The starting design is a 118-residue nanobody modelled against a DUF4258 domain-containing protein from Campylobacterota.

Target sequence: MKISRHGSKRIKERVGLPKRAHLRHIQSVLKLGNKVTETTKDGFKMIHNGFLYIFANLENNEPILVTTYEEPNKNYIKLANFKN

Starting nanobody: QVQLQESGGGLVQAGGSLRLSCAASGTGSGDPLKGWYRQAPGKEREFVATIFEGGDTYYADSVKGRFTISRDNAKNTVYLQMNSLKPEDTAVYYCAVLRFGYNIKRYWGQGTQVTVSS

The structures and binding effects described here are inferred by computation, not observed in experiments. Numbering is sequential along each chain, with no antibody scheme applied.

The nanobody lies across the target's strands. In CDR2, Phe52 rests on target Ser4, Ile64 and Val66, while framework Phe47 covers target Leu58 and Glu59. CDR3 runs alongside target Thr40 to Lys45, making backbone hydrogen bonds. Each variant is built on the best design so far, the template.

## L98I

Leu98 in CDR3 sits against target Ala56. Introduced into this binder, L98I is a predicted improvement for binding and becomes the template. Ile98 only grazes target Ala56 and Leu58, but binder Asp56 gains a salt bridge to target Lys9, and binder Tyr58 hydrogen-bonds to target Lys2 and Glu59. The benefit may come from CDR2 settling differently.

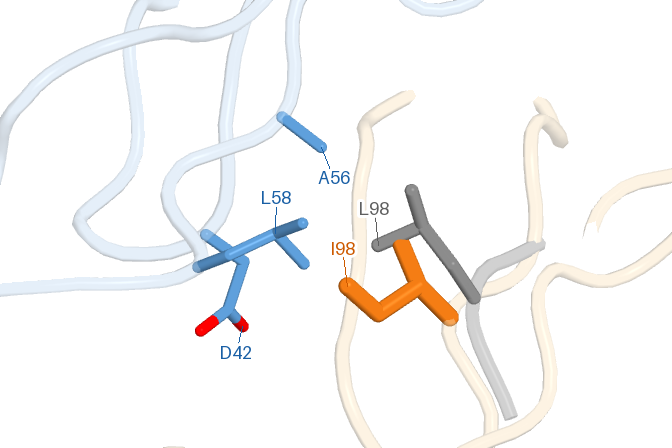
L98I beside target Asp42, Ala56 and Leu58, with the old side chain gray, the new one orange and target residues blue. The close-ups each come from a single predicted structure, whose polar contacts are dashed; some don't hold up in repeat predictions, and the text doesn't count them.

## Y58K/Y102G/N103P/I104V

Binder Tyr58 hydrogen-bonds to target Lys2 and Glu59. In CDR3, Tyr102 brushes target Lys45, Asn103 bonds to the target's Glu38 backbone, and Ile104 lies along target Asp42 to Lys45. With these substitutions installed, the design is expected to be a superior binder, and all four are carried forward.

Lys58 forms a salt bridge with target Glu59, despite the like charge of target Lys2 nearby. Gly102 takes over from Gly101 the backbone bond to target Lys45, Pro103 makes only light contact, and Val104 keeps the backbone bond to target Thr40. No single substitution can be credited.

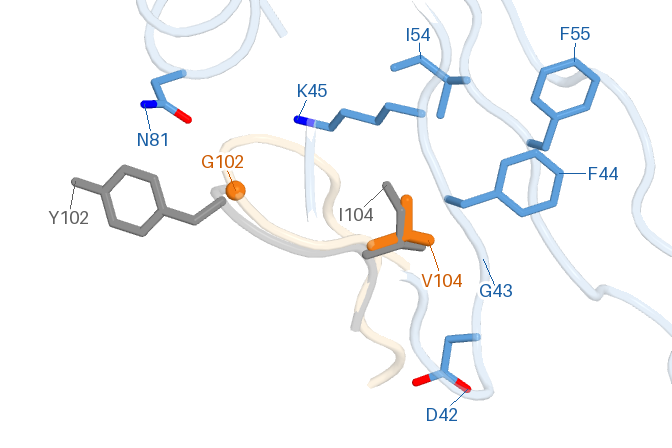
I104V and Y102G with target Asp42, Gly43, Phe44 and Lys45.

## G101D

Gly101 in CDR3 skims target Lys45, Asn81 and Asn84. The G101D variant shows essentially unchanged predicted binding and is not kept. Asp101 forms no salt bridge with target Lys45, so the added charge apparently goes unused.

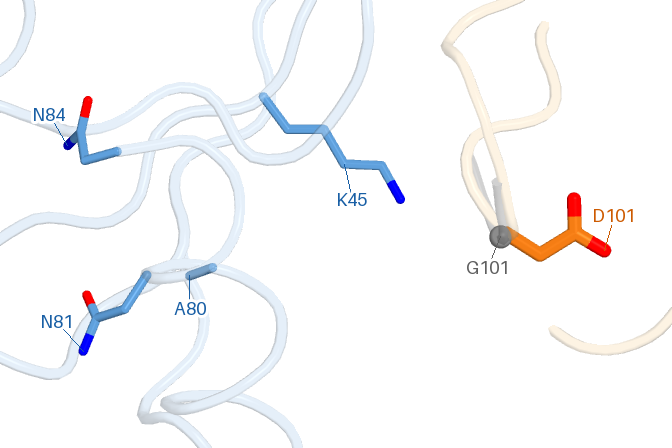
G101D near target Lys45, Asn81 and Asn84.

## F52L

The ring of binder Phe52 spans target Ser4, His6 and Val66. Benchmarked against the template, F52L ranks lower for predicted binding. Leu52 scarcely reaches target Ser4 and Ile64, and binder Asp56 loses its salt bridge to target Lys9. Leucine probably lacks the breadth to cover this patch.

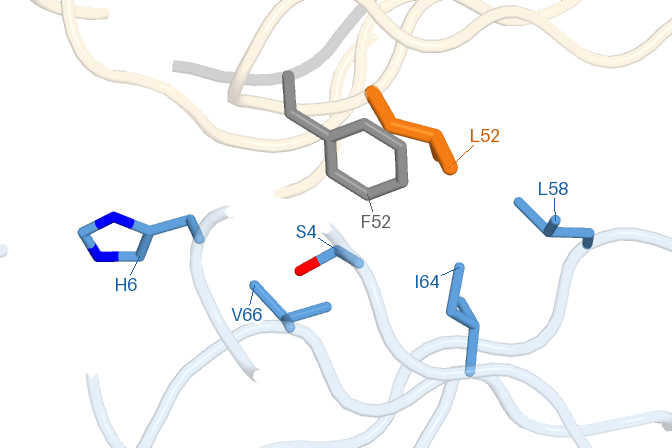
F52L among target Ser4, His6, Ile64 and Val66.

## S29R/L33I/F52I/I98L

Binder Leu33 and Phe52 share target Val66, while Ser29 and Ile98 lightly contact target Asn84 and Ala56, respectively. In this variant, the modelled interaction is disfavoured. Arg29 finds no stable partner, Leu98 makes only glancing contact, and Ile33 adds target Leu58. Ile52 also moves to that leucine, leaving the ring's former partners. Losing the ring is a plausible cause, given F52L.

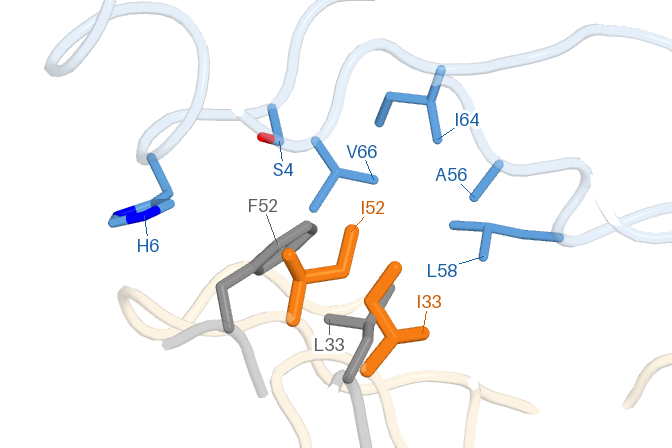
F52I and L33I with target Ser4, His6, Leu58 and Val66.

## L33Q/F52I/F100Y/R106K

Binder Leu33 and Phe52 meet target Val66, Phe100 lies against target Ile54, Thr67 and Asn84, and Arg106 engages target Asp42 and Asn57. This set is predicted to make the binder far inferior to the template. Gln33 and Ile52 both leave target Val66, Tyr100 contacts target Ile54 and Tyr69, and Lys106 loses the salt bridge to target Asp42 and the bond to the target's Asn57 backbone. These losses may add up.

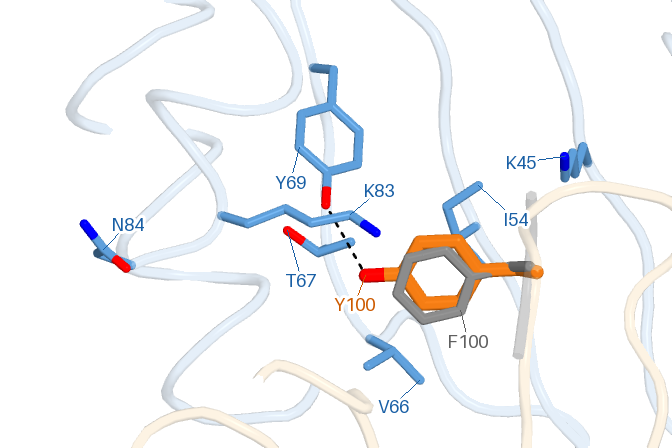
F100Y with target Lys45, Ile54, Thr67 and Tyr69.

## S29T/T57R/P103V/K105R

All four original binder residues make marginal contacts: Ser29 with target Asn84, Thr57 with target Arg5, Pro103 around target Glu38, and Lys105 with target Asp42. Together, the substitutions are a neutral change for computed binding, and the template stays. Val103 settles against target Glu38 and Thr40, but Thr29 and Arg57 have no lasting contact and Arg105 remains peripheral. These side chains seem to carry little load.

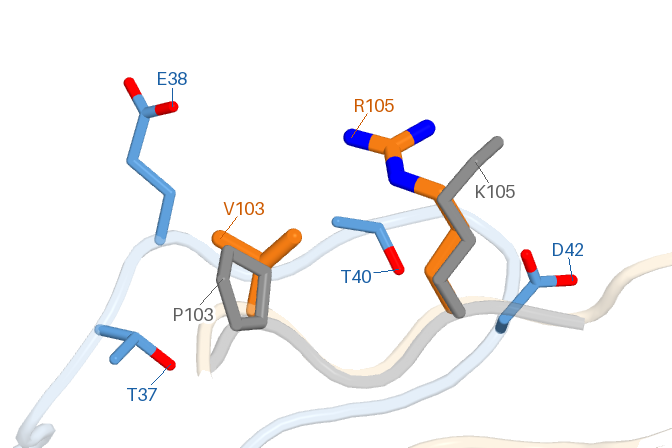
P103V and K105R beside target Thr37, Glu38, Thr40 and Asp42.

## G54Y

Gly54 in CDR2 just reaches target His6. With G54Y installed, the nanobody is expected to prove an inferior binder. Tyr54 lies along target His6, Lys9 and Arg10, but binder Phe52 comes off target Val66. The new helix contact appears to cost more valuable packing.

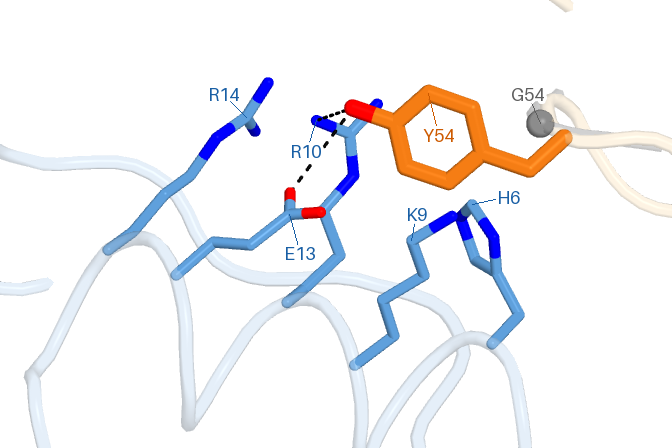
G54Y with target His6, Lys9 and Arg10.

## F52W/G54Y/F100H/R106Y

Binder Phe52 and Gly54 adjoin target His6, Phe100 covers target Ile54, and Arg106 pairs with target Asp42. The variant shows greatly reduced predicted binding. It cannot be placed reliably on the target, so contacts offer no explanation, though disturbing CDR2 and CDR3 together may be too much.

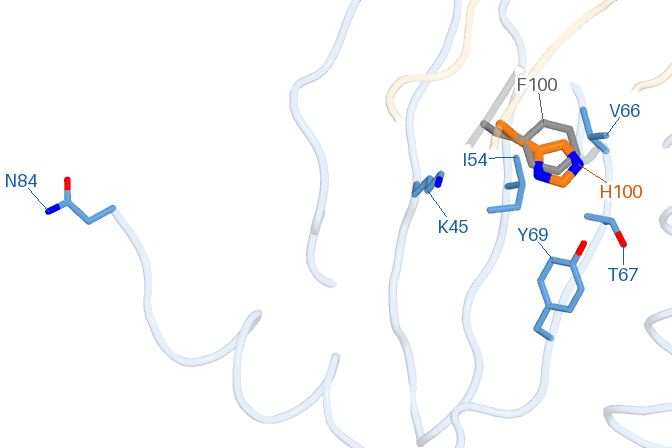
F100H with target Lys45, Ile54, Thr67 and Tyr69.

## D56W

Asp56 in CDR2 nestles against target Arg5 and His6 and pairs with target Lys9. Against the template, D56W ranks lower for computed binding. Trp56 covers target Ser4, Arg5 and His6 but cannot make the salt bridge. Added bulk seems a poor replacement for charge on this basic surface.

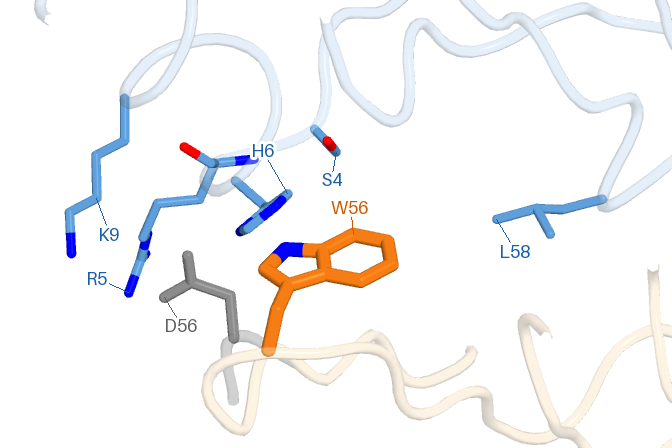
D56W beside target Ser4, Arg5, His6 and Lys9.

## G54L

Binder Gly54 has only a light contact with target His6. Under G54L, interaction with the target is predicted to be disfavoured. Leu54 presses against that histidine, while binder Asp56 loses its bridge to target Lys9. As with tyrosine, a large side chain here seems to unsettle its neighbours.

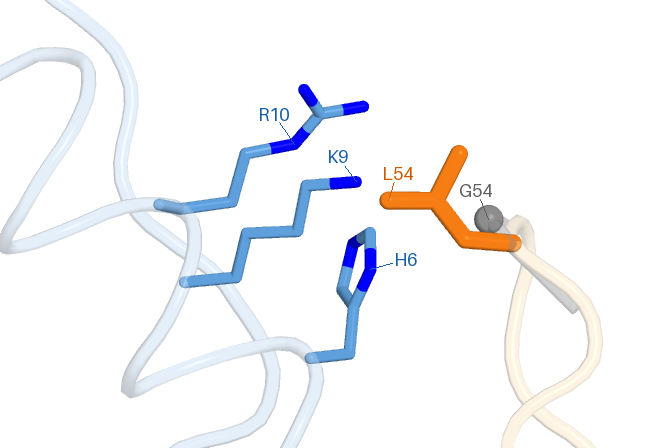
G54L near target His6, Lys9 and Arg10.

## T50I/F52Y/E53Y/G102A

Binder Thr50 grazes target Leu58, Phe52 covers target Val66, Glu53 pairs with target Arg10, and the Gly102 backbone bonds to target Lys45. In modelled binding, this variant is far inferior to the template. No dependable arrangement of the complex emerges. Removing the Glu53 charge could contribute, but the four effects cannot be separated.

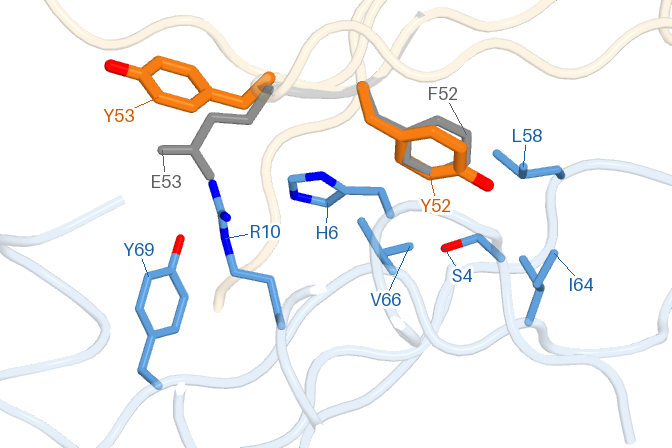
F52Y and E53Y, overlaid on the template's pose, with target Ser4, His6, Arg10 and Val66.

## L33M

Leu33 in CDR1 rests on target Val66. Introduced here, L33M is a predicted setback for binding. Met33 additionally reaches target Ala56 and Leu58, but binder Phe52 loses target Val66, and the salt bridges to target Lys9 and Glu59 disappear. The longer side chain probably displaces CDR2.

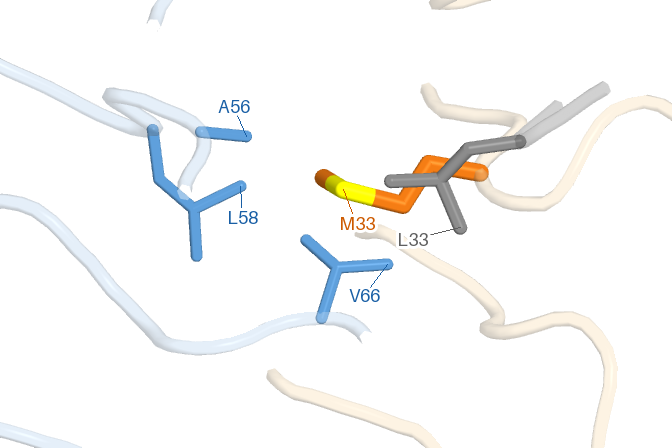
L33M with target Ala56, Leu58 and Val66.

## F100L

Binder Phe100 lies against target Ile54, Thr67 and Asn84, with its backbone bonded to target Lys45. With F100L installed, the design is expected to be a far superior binder, and it becomes the template.

Leu100 keeps the backbone bond and now contacts target Tyr69. CDR1 also engages: the Gly30 backbone bonds to target Tyr69, Pro32 meets target Ile54, and Leu33 adds target Leu58. The smaller hydrophobic side chain may leave room for CDR1 to close onto the strands.

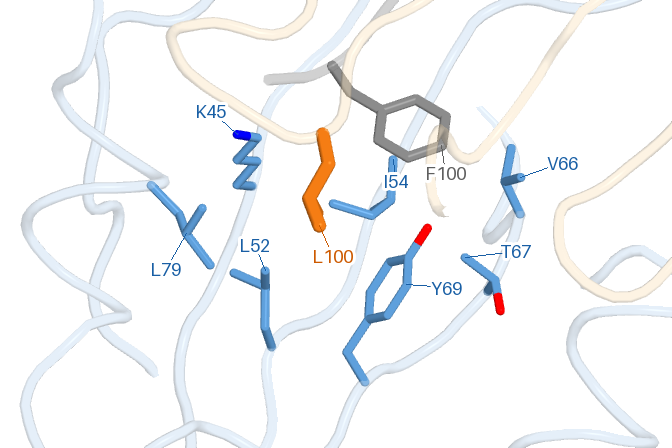
F100L among target Lys45, Ile54, Thr67 and Tyr69.

## G102L

Binder Gly102 holds target Lys45 through a backbone hydrogen bond. The G102L variant shows sharply reduced predicted binding. Leu102 touches target Thr37, Lys45 and Ala80, but the backbone bond and the newly gained CDR1 contacts are lost. Glycine probably permits a close approach or loop shape that leucine cannot.

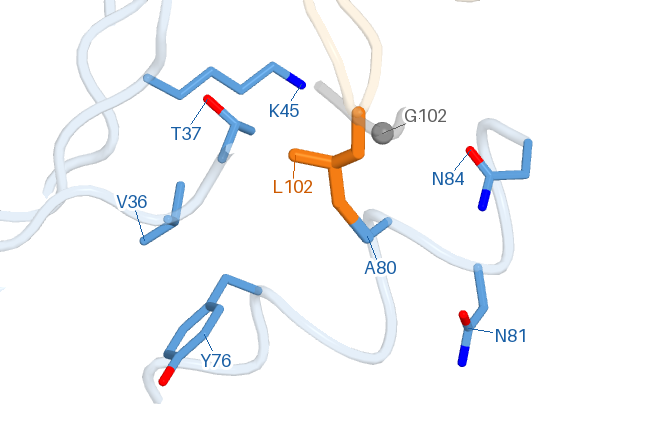
G102L beside target Thr37, Lys45 and Ala80.

## V104A

Binder Val104 lies along target Asp42 to Lys45, its backbone bonded to target Thr40. Benchmarked against the template, V104A ranks about equally for predicted binding, and valine is retained. Ala104 preserves that bond and most of the packing, suggesting that the main chain matters more here than side-chain size.

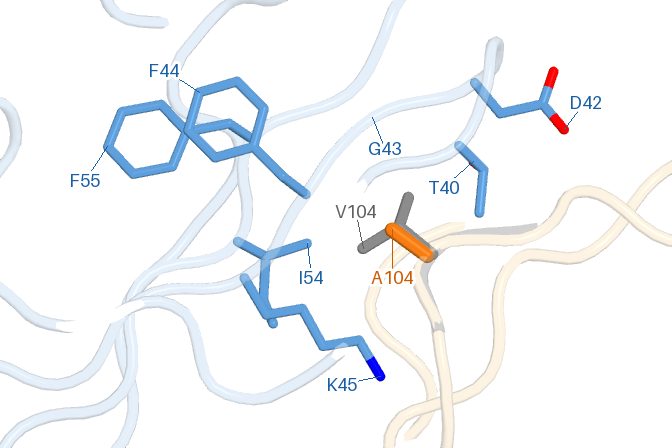
V104A with target Thr40, Gly43, Phe44 and Lys45.

## G30T/F52L/D56E/P103F

Binder Gly30 bonds to target Tyr69, Phe52 spans target Ser4, His6 and Val66, Asp56 pairs with target Lys9, and Pro103 meets target Thr37 and Glu38. In this variant, the computed interaction is strongly disfavoured. Thr30 and Phe103 keep their predecessors' contacts, but Leu52 loses target Ser4, and Glu56 bonds to the target's Arg5 and His6 backbone instead of Lys9. Binder Glu53 also loses its bridge to target Arg14. The damage seems centred on CDR2, though no substitution is isolated.

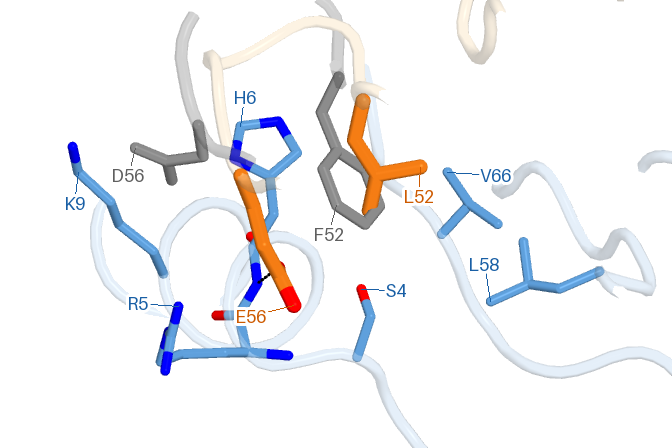
F52L and D56E with target Ser4, Arg5, His6, Lys9 and Val66.

## What this target wants

The best design carries Y58K/L98I/F100L/Y102G/N103P/I104V. It is predicted to bind far better than the start, with a confidently modelled interface.

Final nanobody: QVQLQESGGGLVQAGGSLRLSCAASGTGSGDPLKGWYRQAPGKEREFVATIFEGGDTKYADSVKGRFTISRDNAKNTVYLQMNSLKPEDTAVYYCAVIRLGGPVKRYWGQGTQVTVSS

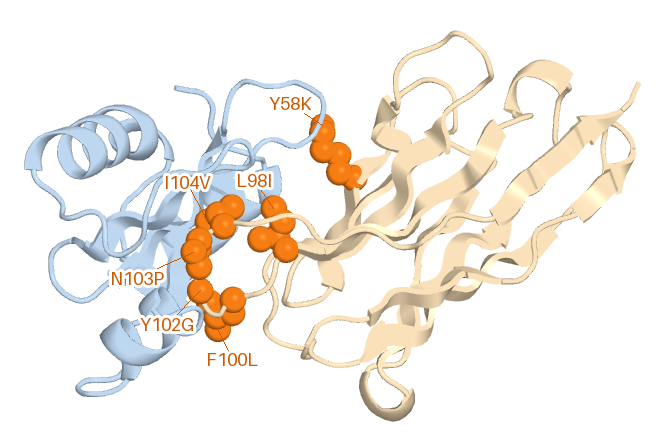
The final complex, with the target pale blue, the binder pale orange and side chains that differ from the start as orange spheres.

The predictions favour a closely fitted hydrophobic centre: binder Phe52 over target Ser4, His6 and Val66, Leu33 on target Leu58 and Val66, and leucine rather than phenylalanine at binder position 100, beside target Tyr69. Isoleucine is preferred to leucine at binder position 98.

Around this centre, the favoured design matches charges. Binder Glu53 and Asp56 face the basic helix bearing target Lys9, Arg10 and Arg14, while binder Lys58 and Arg106 face target Glu59 and Asp42. CDR3 fastens through its backbone to target Thr40, Asp42 and Lys45, favouring glycine at binder position 102 and tolerating the changes tried at 101 and 104.

The predictions argue against replacing binder Phe52, trading Asp56 for bulk, lengthening Leu33, or putting large side chains at Gly54 or Gly102. Extra local contact repeatedly comes at the expense of the fit elsewhere.